User: The target is a DUF695 domain-containing protein from Bacteroidota.
Target sequence: MAKARCFDIALIKFKEIQNRFPHLIMTLDYDDEFVDLSMEIPKQSGIDFDICLNLQNEDELHIVTNYLWCQFFSAHSELLVEKFFESVVGLINGNYRILQYVRNDEVYKAFLQKPKDDNWETIYKGYQKIRMPWTTVKKNVIQNGKDSKLITIHKVNS
Starting nanobody, numbered sequentially along the chain: QVQLQESGGGLVQAGGSLRLSCAASGSIFSIYAMGWYRQAPGKQRELVAHSFDADGTDYADSVKGRFTISRDNAKNTVYLQMNSLKPEDTAVYYCNAMVYYRGGGPRSYWGQGTQVTVSS

The two are predicted to dock like this:
Amino acid sequence: MAKARCFDIALIKFKEIQNRFPHLIMTLDYDDEFVDLSMEIPKQSGIDFDICLNLQNEDELHIVTNYLWCQFFSAHSELLVEKFFESVVGLINGNYRILQYVRNDEVYKAFLQKPKDDNWETIYKGYQKIRMPWTTVKKNVIQNGKDSKLITIHKVNS
Amino acid sequence: QVQLQESGGGLVQAGGSLRLSCAASGSIFSIYAMGWYRQAPGKQRELVAHSFDADGTDYADSVKGRFTISRDNAKNTVYLQMNSLKPEDTAVYYCNAMVYYRGGGPRSYWGQGTQVTVSS
Repeated sequence: MAKARCFDIALIKFKEIQNRFPHLIMTLDYDDEFVDLSMEIPKQSGIDFDICLNLQNEDELHIVTNYLWCQFFSAHSELLVEKFFESVVGLINGNYRILQYVRNDEVYKAFLQKPKDDNWETIYKGYQKIRMPWTTVKKNVIQNGKDSKLITIHKVNS
Repeated sequence: QVQLQESGGGLVQAGGSLRLSCAASGSIFSIYAMGWYRQAPGKQRELVAHSFDADGTDYADSVKGRFTISRDNAKNTVYLQMNSLKPEDTAVYYCNAMVYYRGGGPRSYWGQGTQVTVSS
């Protein structure tokens, strides 16, 4: 059945993540009332922020953090499943980052990014809002293993 | 339990316009995002547009400049204004809501879908 296949694929990938990082506490939950499968990776030595992974609605893979919620649809696609897996591994090992744009202490954009050459490639967009040109904007970089950075931008863009 | 109800689909000639609506109801603590996806026969369901609680929006490249998403937070309703429609826009359009459910974690809900058919 299609549900059983996506569940099996998600379970294999969640266990591959556990095996990749055997020193980290990661708790699988098979019996959640609302999601098909979940894995909690709490803040701990080596992980600077909570990461929750889940499979919902049979074929939706989710990465949930306090900084960005990513929905990877659909788990029927091998490419999407690999994108999800690489994103989780990258967040854990510090190769990927979450970039938030902050105005007046309020997040209005958030991006999941991977390294590309000497820069960053956005692979998932969360928030997006039209900004007034004169508003001061700050960037907040969340990257495991590195101190959070708040960088002021002199002029408003993006 | 959250339910999404789409409306506004139908048959329209190329160059025409349609406006889709989707209302969310049920046990909602807060809504993170509402949006539209579409699925053409034989293709994967793809993002069309997201509207976030902080007035942020995201559009697929193929619809930028033609489609406009908007949201009425008081009614937990999202709208998709579709202008300059092309035969390639023919698909079932699905409403999606990413919500924080009361007493639980983050949840994603889908509507039943509404058919949009654009004739040449």
Structures and outcomes alike are computed by a structure prediction model, not measured, and real binding may differ. Take D55N with P106Q first: one replacement is in CDR2, the other in CDR3. What happens?

Expert: This variant scores level with the starting design, which stays the best design so far. Asn55 touches the target as lightly as Asp55 did. Gln106 keeps what Pro106 had: a backbone hydrogen bond to the target's Gln56 and packing against Val64 and Trp69. The modelled pose shifts, and Arg107 trades its salt bridge with the target's Asp32 for a hydrogen bond to the backbone of Phe34. Gains and losses probably offset each other.

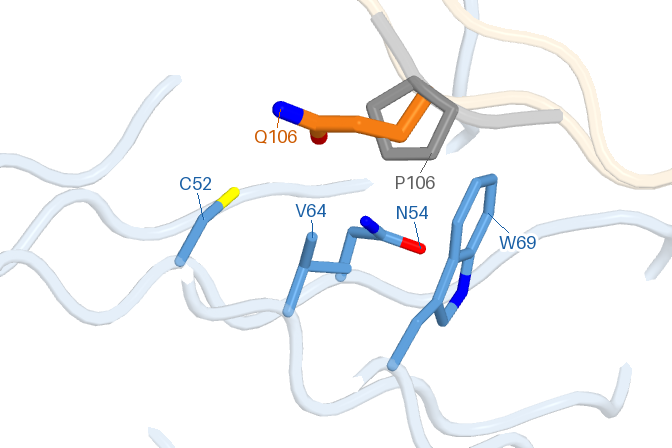
P106Q in close-up, with the old side chain gray, the new one orange and the target's Cys52, Asn54, Val64 and Trp69 blue. Throughout, dashed lines are the polar contacts of just the one model drawn; the text counts only contacts that most of the models share.

User: Now A54P in CDR2 together with S108Q in CDR3. Does the pair help?

Expert: No, it scores below the best design so far, which is kept. Ala54 has only a slight contact with the target's Lys129, and Pro54 has none that holds. Gln108 retains Ser108's hydrogen bonds to Gln56, Asn57, Glu60 and Gln71. The losses lie elsewhere: Phe52 leaves Gly126, Met98 leaves Gln71 and Tyr100 leaves Trp69. This looks like a cost of the shifted pose, though the pair alone can't show which replacement causes it.

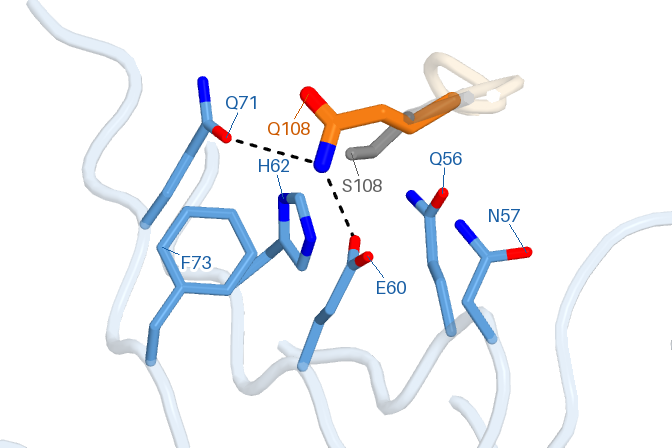
S108Q, with the target's Gln56, Asn57, Glu60, His62, Gln71 and Phe73.

User: What if Ser108 becomes acidic instead, with S108D alone?

Expert: It scores far below the best design so far, and the model no longer settles on a dependable pose. Ser108 hydrogen-bonds to the target's Glu60, among others. Asp108 would bring a negative charge towards that negative residue, and repulsion is a likely reason for the drop.

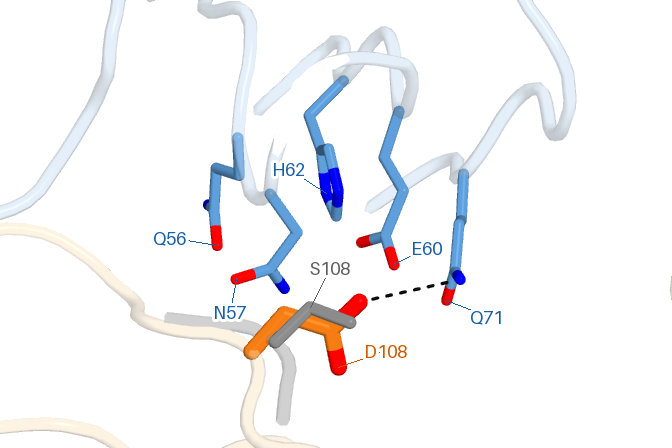
S108D, beside the target's Gln56, Asn57, Glu60, His62 and Gln71.

User: Y101W and S108Q, both in CDR3, enlarge two side chains at once. How does that variant do?

Expert: It is predicted to impair binding severely, so nothing is carried forward. Tyr101 packs against the target's Phe34 in the best design so far, while Ser108 holds its hydrogen-bond network. With both replaced, no reliable pose emerges, so there are no new contacts to explain the fall or divide the blame.

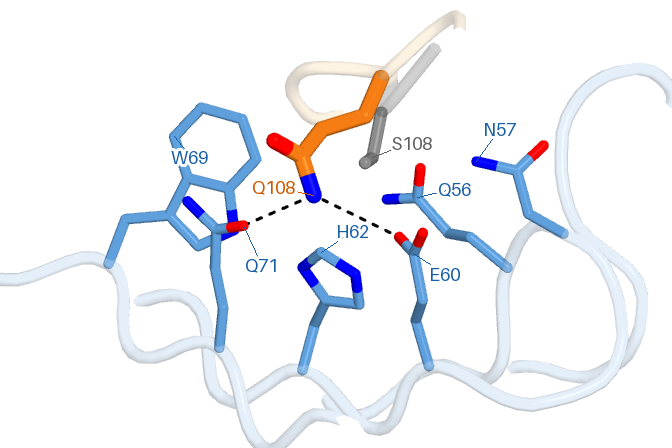
S108Q from the double variant, with the target's Gln56, Asn57, Glu60, His62, Trp69 and Gln71.

User: And A54K in CDR2, again with S108Q?

Expert: Another score far below the best design so far, which stands. Ala54 lies near the target's Lys129, so Lys54 would place two positive charges in the same area, which may contribute. That remains tentative, because the model gives no trustworthy pose and Gln108 is present too.

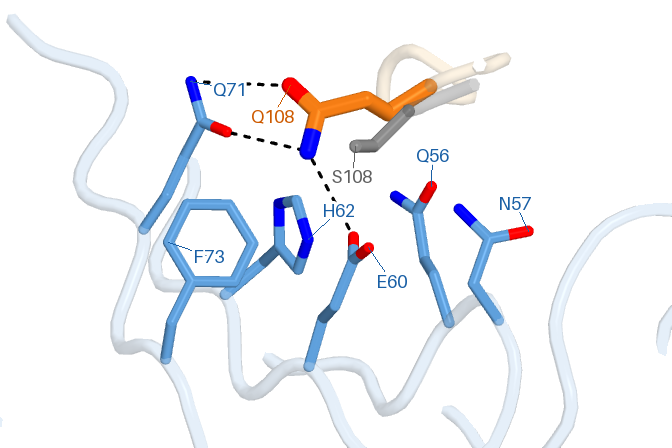
S108Q from the variant with A54K, with the target's Gln56, Asn57, Glu60, His62, Gln71 and Phe73.

User: Consider an aromatic swap in two loops: F52W in CDR2 and Y100F in CDR3.

Expert: The score hardly moves, and the best design so far is unchanged. Phe52 packs against the target's Gly126 and Tyr127; Trp52 does the same and also reaches Gln128. Phe100 keeps Tyr100's packing on Trp69. Both positions stay aromatic, which probably explains why so little changes.

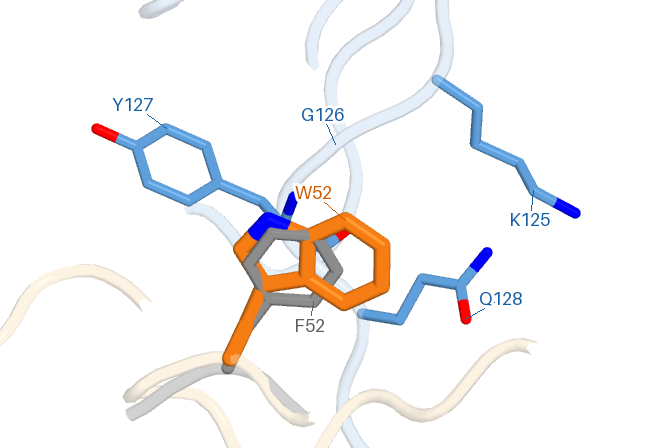
F52W, against the target's Lys125, Gly126, Tyr127 and Gln128.

User: S108Q has only appeared with partners. What does it do alone?

Expert: By itself it still scores below the best design so far, and it is not kept. Gln108 preserves every hydrogen bond of Ser108 and adds packing on the target's His62. Yet the pose shifts, and Phe52 loses Gly126 while Tyr100 loses Trp69. The longer side chain is probably harder to accommodate here. The drops with Trp101 or Lys54 alongside are larger still, so neither partner appears to rescue it.

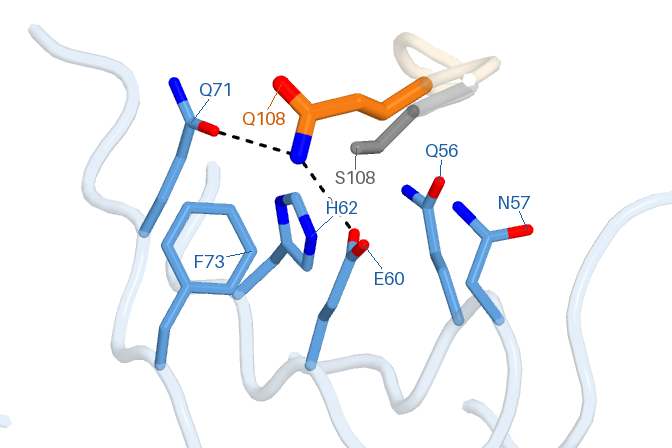
S108Q as a single replacement, with the target's Gln56, Asn57, Glu60, His62, Gln71 and Phe73.

User: Return to Tyr101 in CDR3, this time going small with Y101S. Better or worse?

Expert: Better: it scores above the previous best and becomes the best design so far, so Ser101 is carried forward. Tyr101 packs against the target's Phe34, whereas Ser101 has no lasting contact. The contacts therefore don't explain the gain; they suggest only that the aromatic packing at this position is dispensable.

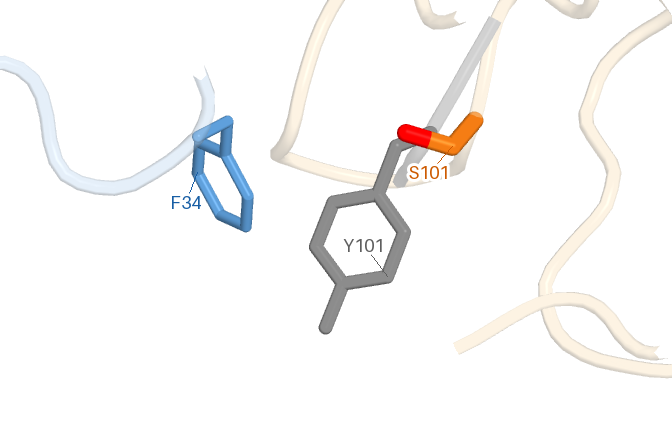
Y101S, next to the target's Phe34.

User: With Ser101 in place, how about M98H in CDR3?

Expert: That variant scores below the best design so far, and Met98 stays. His98 still packs on the target's Trp69 and Gln71 and even gains a hydrogen bond to Gln71. However, Asn96 and Ser108 both lose their hydrogen bonds to that same residue, and Trp110 moves from Phe73 to Asn57. The new polar contact probably doesn't repay the ones it displaces.

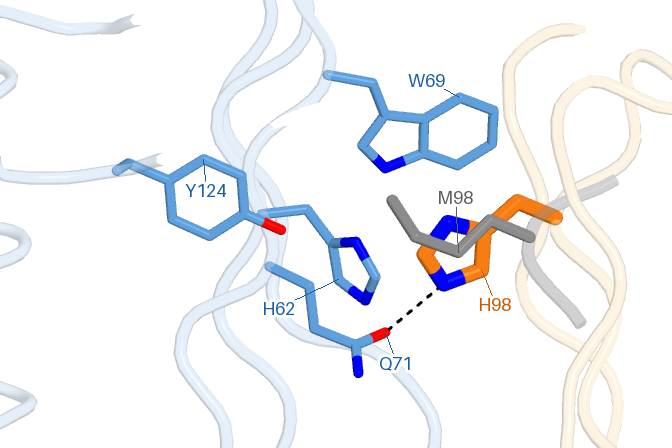
M98H, with the target's His62, Trp69, Gln71 and Tyr124.

User: Next, Y32W in CDR1 with P106K in CDR3.

Expert: Roughly no change in score, so the best design so far stays as it is. Tyr32 packs on the target's Trp69 and hydrogen-bonds to its backbone; Trp32 gives up that bond but packs on both Leu68 and Trp69. Lys106 keeps Pro106's contacts and adds a salt bridge with Glu40. Meanwhile Arg107 leaves Phe34 and Ser108 loses Glu60. The new contacts seem to be balanced by the losses.

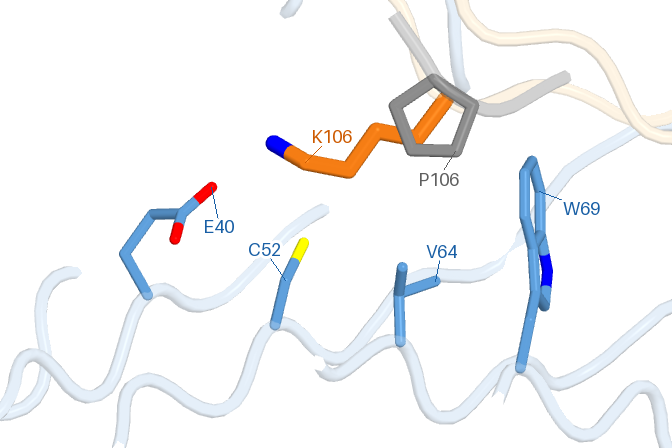
P106K, with the target's Glu40, Cys52, Val64 and Trp69.

User: Now two neighbours in CDR3: R107K and S108I.

Expert: The pair is predicted to impair binding, and neither replacement is kept. Arg107 packs on the target's Phe34 and hydrogen-bonds to its backbone; Lys107 bonds to Asn57 instead. Ile108 keeps the backbone bonds to Gln56 and Asn57 and packs on His62, Trp69 and Gln71, but it cannot make Ser108's side-chain hydrogen bonds to Glu60 and Gln71. Tyr32 also loses Trp69. Losing polar contacts is a plausible cause, though the two replacements aren't separated.

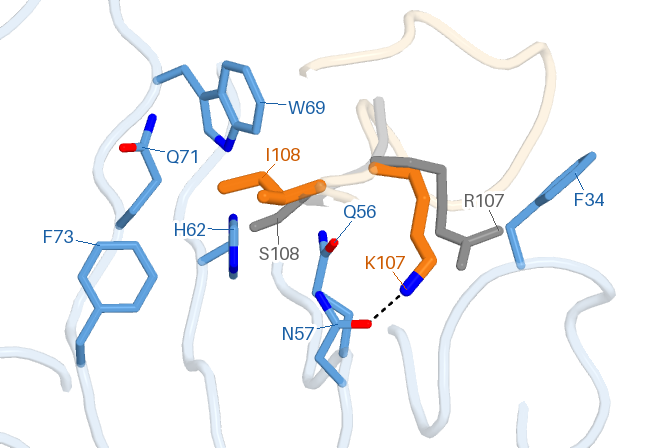
S108I and R107K, with the target's Phe34, Gln56, Asn57, His62, Trp69, Gln71 and Phe73.

User: What about R107L with Y109S, also in CDR3?

Expert: Its score is about equal to that of the best design so far, which remains in place. Leu107 still packs on the target's Phe34 but loses Arg107's hydrogen bond to the Phe34 backbone. Tyr109 makes only slight contact with Asn57, and Ser109 makes none that lasts. The retained packing on Phe34 may be enough to hold the score steady.

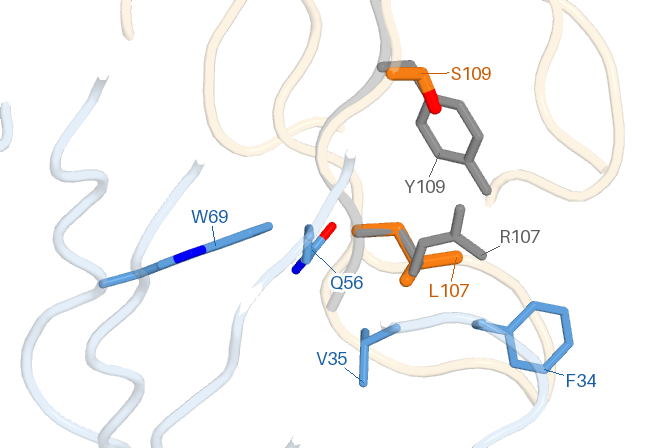
R107L and Y109S, near the target's Phe34, Val35, Gln56 and Trp69.

User: N96G removes a whole side chain in CDR3. What follows?

Expert: The variant scores below the best design so far, and Asn96 is retained. Asn96 hydrogen-bonds to the target's Gln71, and Gly96, with no side chain to offer, makes no steady contact. Since this is the only replacement, the missing hydrogen bond is the likeliest reason.

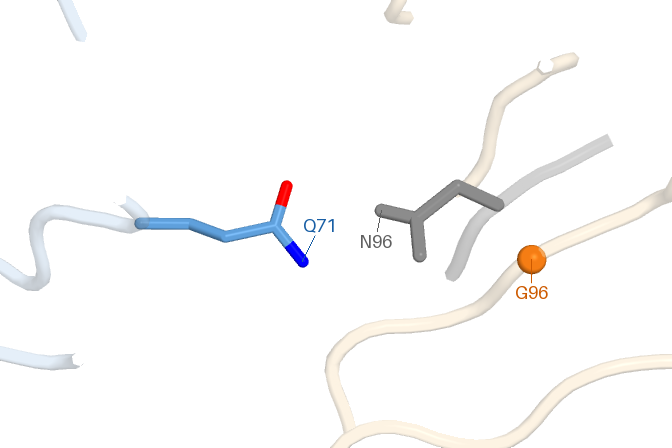
N96G, beside the target's Gln71.

User: Try Y32S in CDR1 with D58L in CDR2.

Expert: This one is also predicted to impair binding, so Tyr32 and Asp58 stay. Ser32 still touches the target's Trp69 but loses Tyr32's hydrogen bond to the Trp69 backbone, and it offers far less surface. Asp58 only grazes Lys125, and Leu58 has no stable contact. The smaller, non-aromatic residue at 32 may matter more, but the pair doesn't prove it.

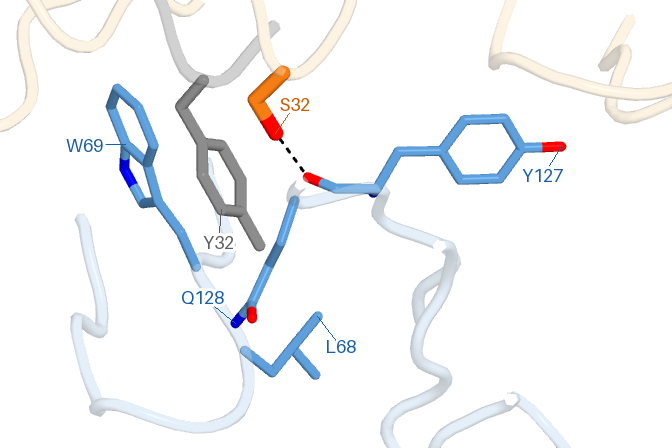
Y32S, with the target's Leu68, Trp69, Tyr127 and Gln128.

User: Now a larger change in CDR2: F52R plus G56F.

Expert: It scores above the previous best, and both replacements are carried forward. Phe52 packs on the target's Gly126 and Tyr127. Arg52 packs on Tyr124 and Gly126, hydrogen-bonds to Tyr124 and makes a backbone-to-backbone hydrogen bond with Tyr127. Phe56, like Gly56, has only a glancing contact. Nearby, Asp53 gains a salt bridge with Lys125, while Tyr37 loses its hydrogen bond to Gln71. The added polar and charged contacts probably help, but credit can't be split between the two replacements.

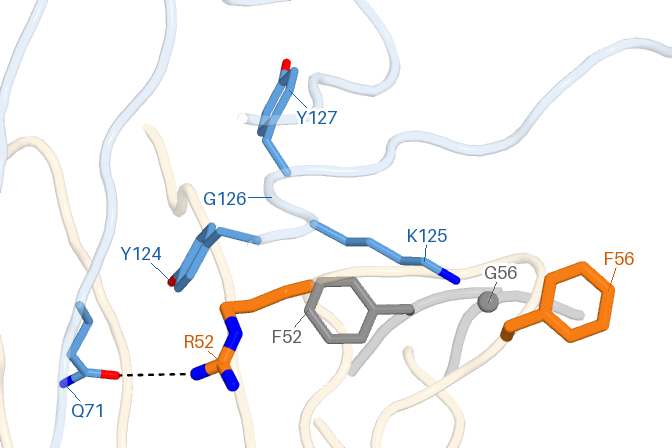
F52R and G56F, the old binder laid onto the new pose, with the target's Gln71, Tyr124, Lys125, Gly126 and Tyr127.

User: On that background, what do G103R and R107K do in CDR3?

Expert: Together they are predicted to improve binding, and this variant becomes the best design so far. Gly103 has no steady contact; Arg103 forms a salt bridge with the target's Glu33 and packs on Phe34. Lys107 keeps Arg107's packing on Phe34 and adds a hydrogen bond to its backbone. Opposite charges at 103 and Glu33 offer a reasonable explanation, although the pair shares the credit.

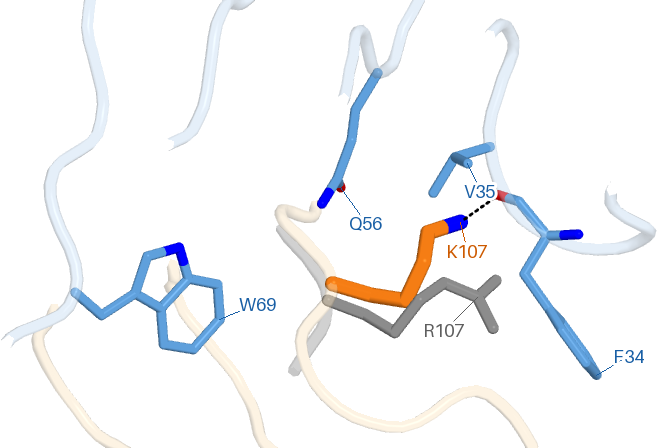
R107K, with the target's Phe34, Val35, Gln56 and Trp69.

User: Which design ends up as the overall best?

Expert: That last variant, which combines Y101S, F52R, G56F, G103R and R107K. It scores far above the starting design, and its modelled interface is confident.
Final design: QVQLQESGGGLVQAGGSLRLSCAASGSIFSIYAMGWYRQAPGKQRELVAHSRDADFTDYADSVKGRFTISRDNAKNTVYLQMNSLKPEDTAVYYCNAMVYSRRGGPKSYWGQGTQVTVSS

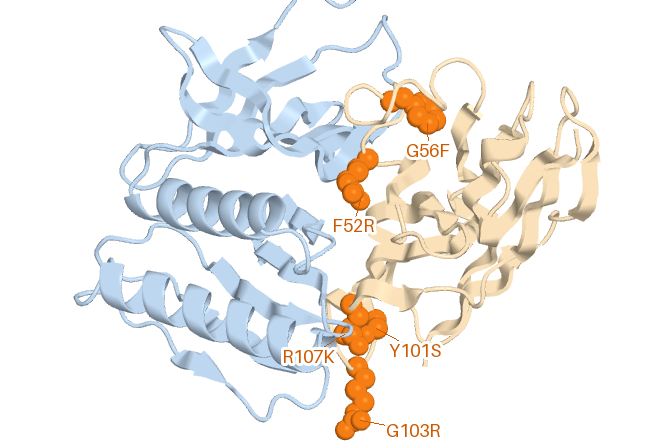
The whole final complex, with the target pale blue, the binder pale orange and the side chains that differ from the start shown as orange spheres.

User: So what does this target want from a binder?

Expert: The predictions favor a CDR3 that meets the target's Gln71 and Glu60 with small, neutral, polar side chains. Position 108 is the most sensitive: Ser suits it, Gln costs score even alone, and Asp costs far more. Ile also fares worse, though alongside another replacement. Asn96 is worth keeping for its hydrogen bond to Gln71, and Met98 does better than His.

Around the target's Trp69, aromatic residues look right at 32 and 100. Trp32 and Phe100 each appear in variants that hold level, while Ser32 appears in one that falls. Position 106 is tolerant: Pro, Gln and Lys all keep the backbone bond to Gln56 and the packing on Val64 and Trp69.

Near the target's Glu33 and Phe34, a positive residue at 103 looks promising, and 107 accepts Arg, Lys or perhaps Leu, all able to pack on Phe34. Position 101 favors small Ser, while Trp there appears only in a failing pair. In CDR2, Arg52 reaches Tyr124 and Gly126, and its gain is shared with Phe56, which makes no notable contact in the final model. Asp55 ends up in a salt bridge with Lys125, so an acidic residue there is a sensible choice.

What to avoid, then, is negative charge or extra bulk at 108, the loss of the polar side chain at 96, and, more tentatively, added positive charge at 54, near Lys129.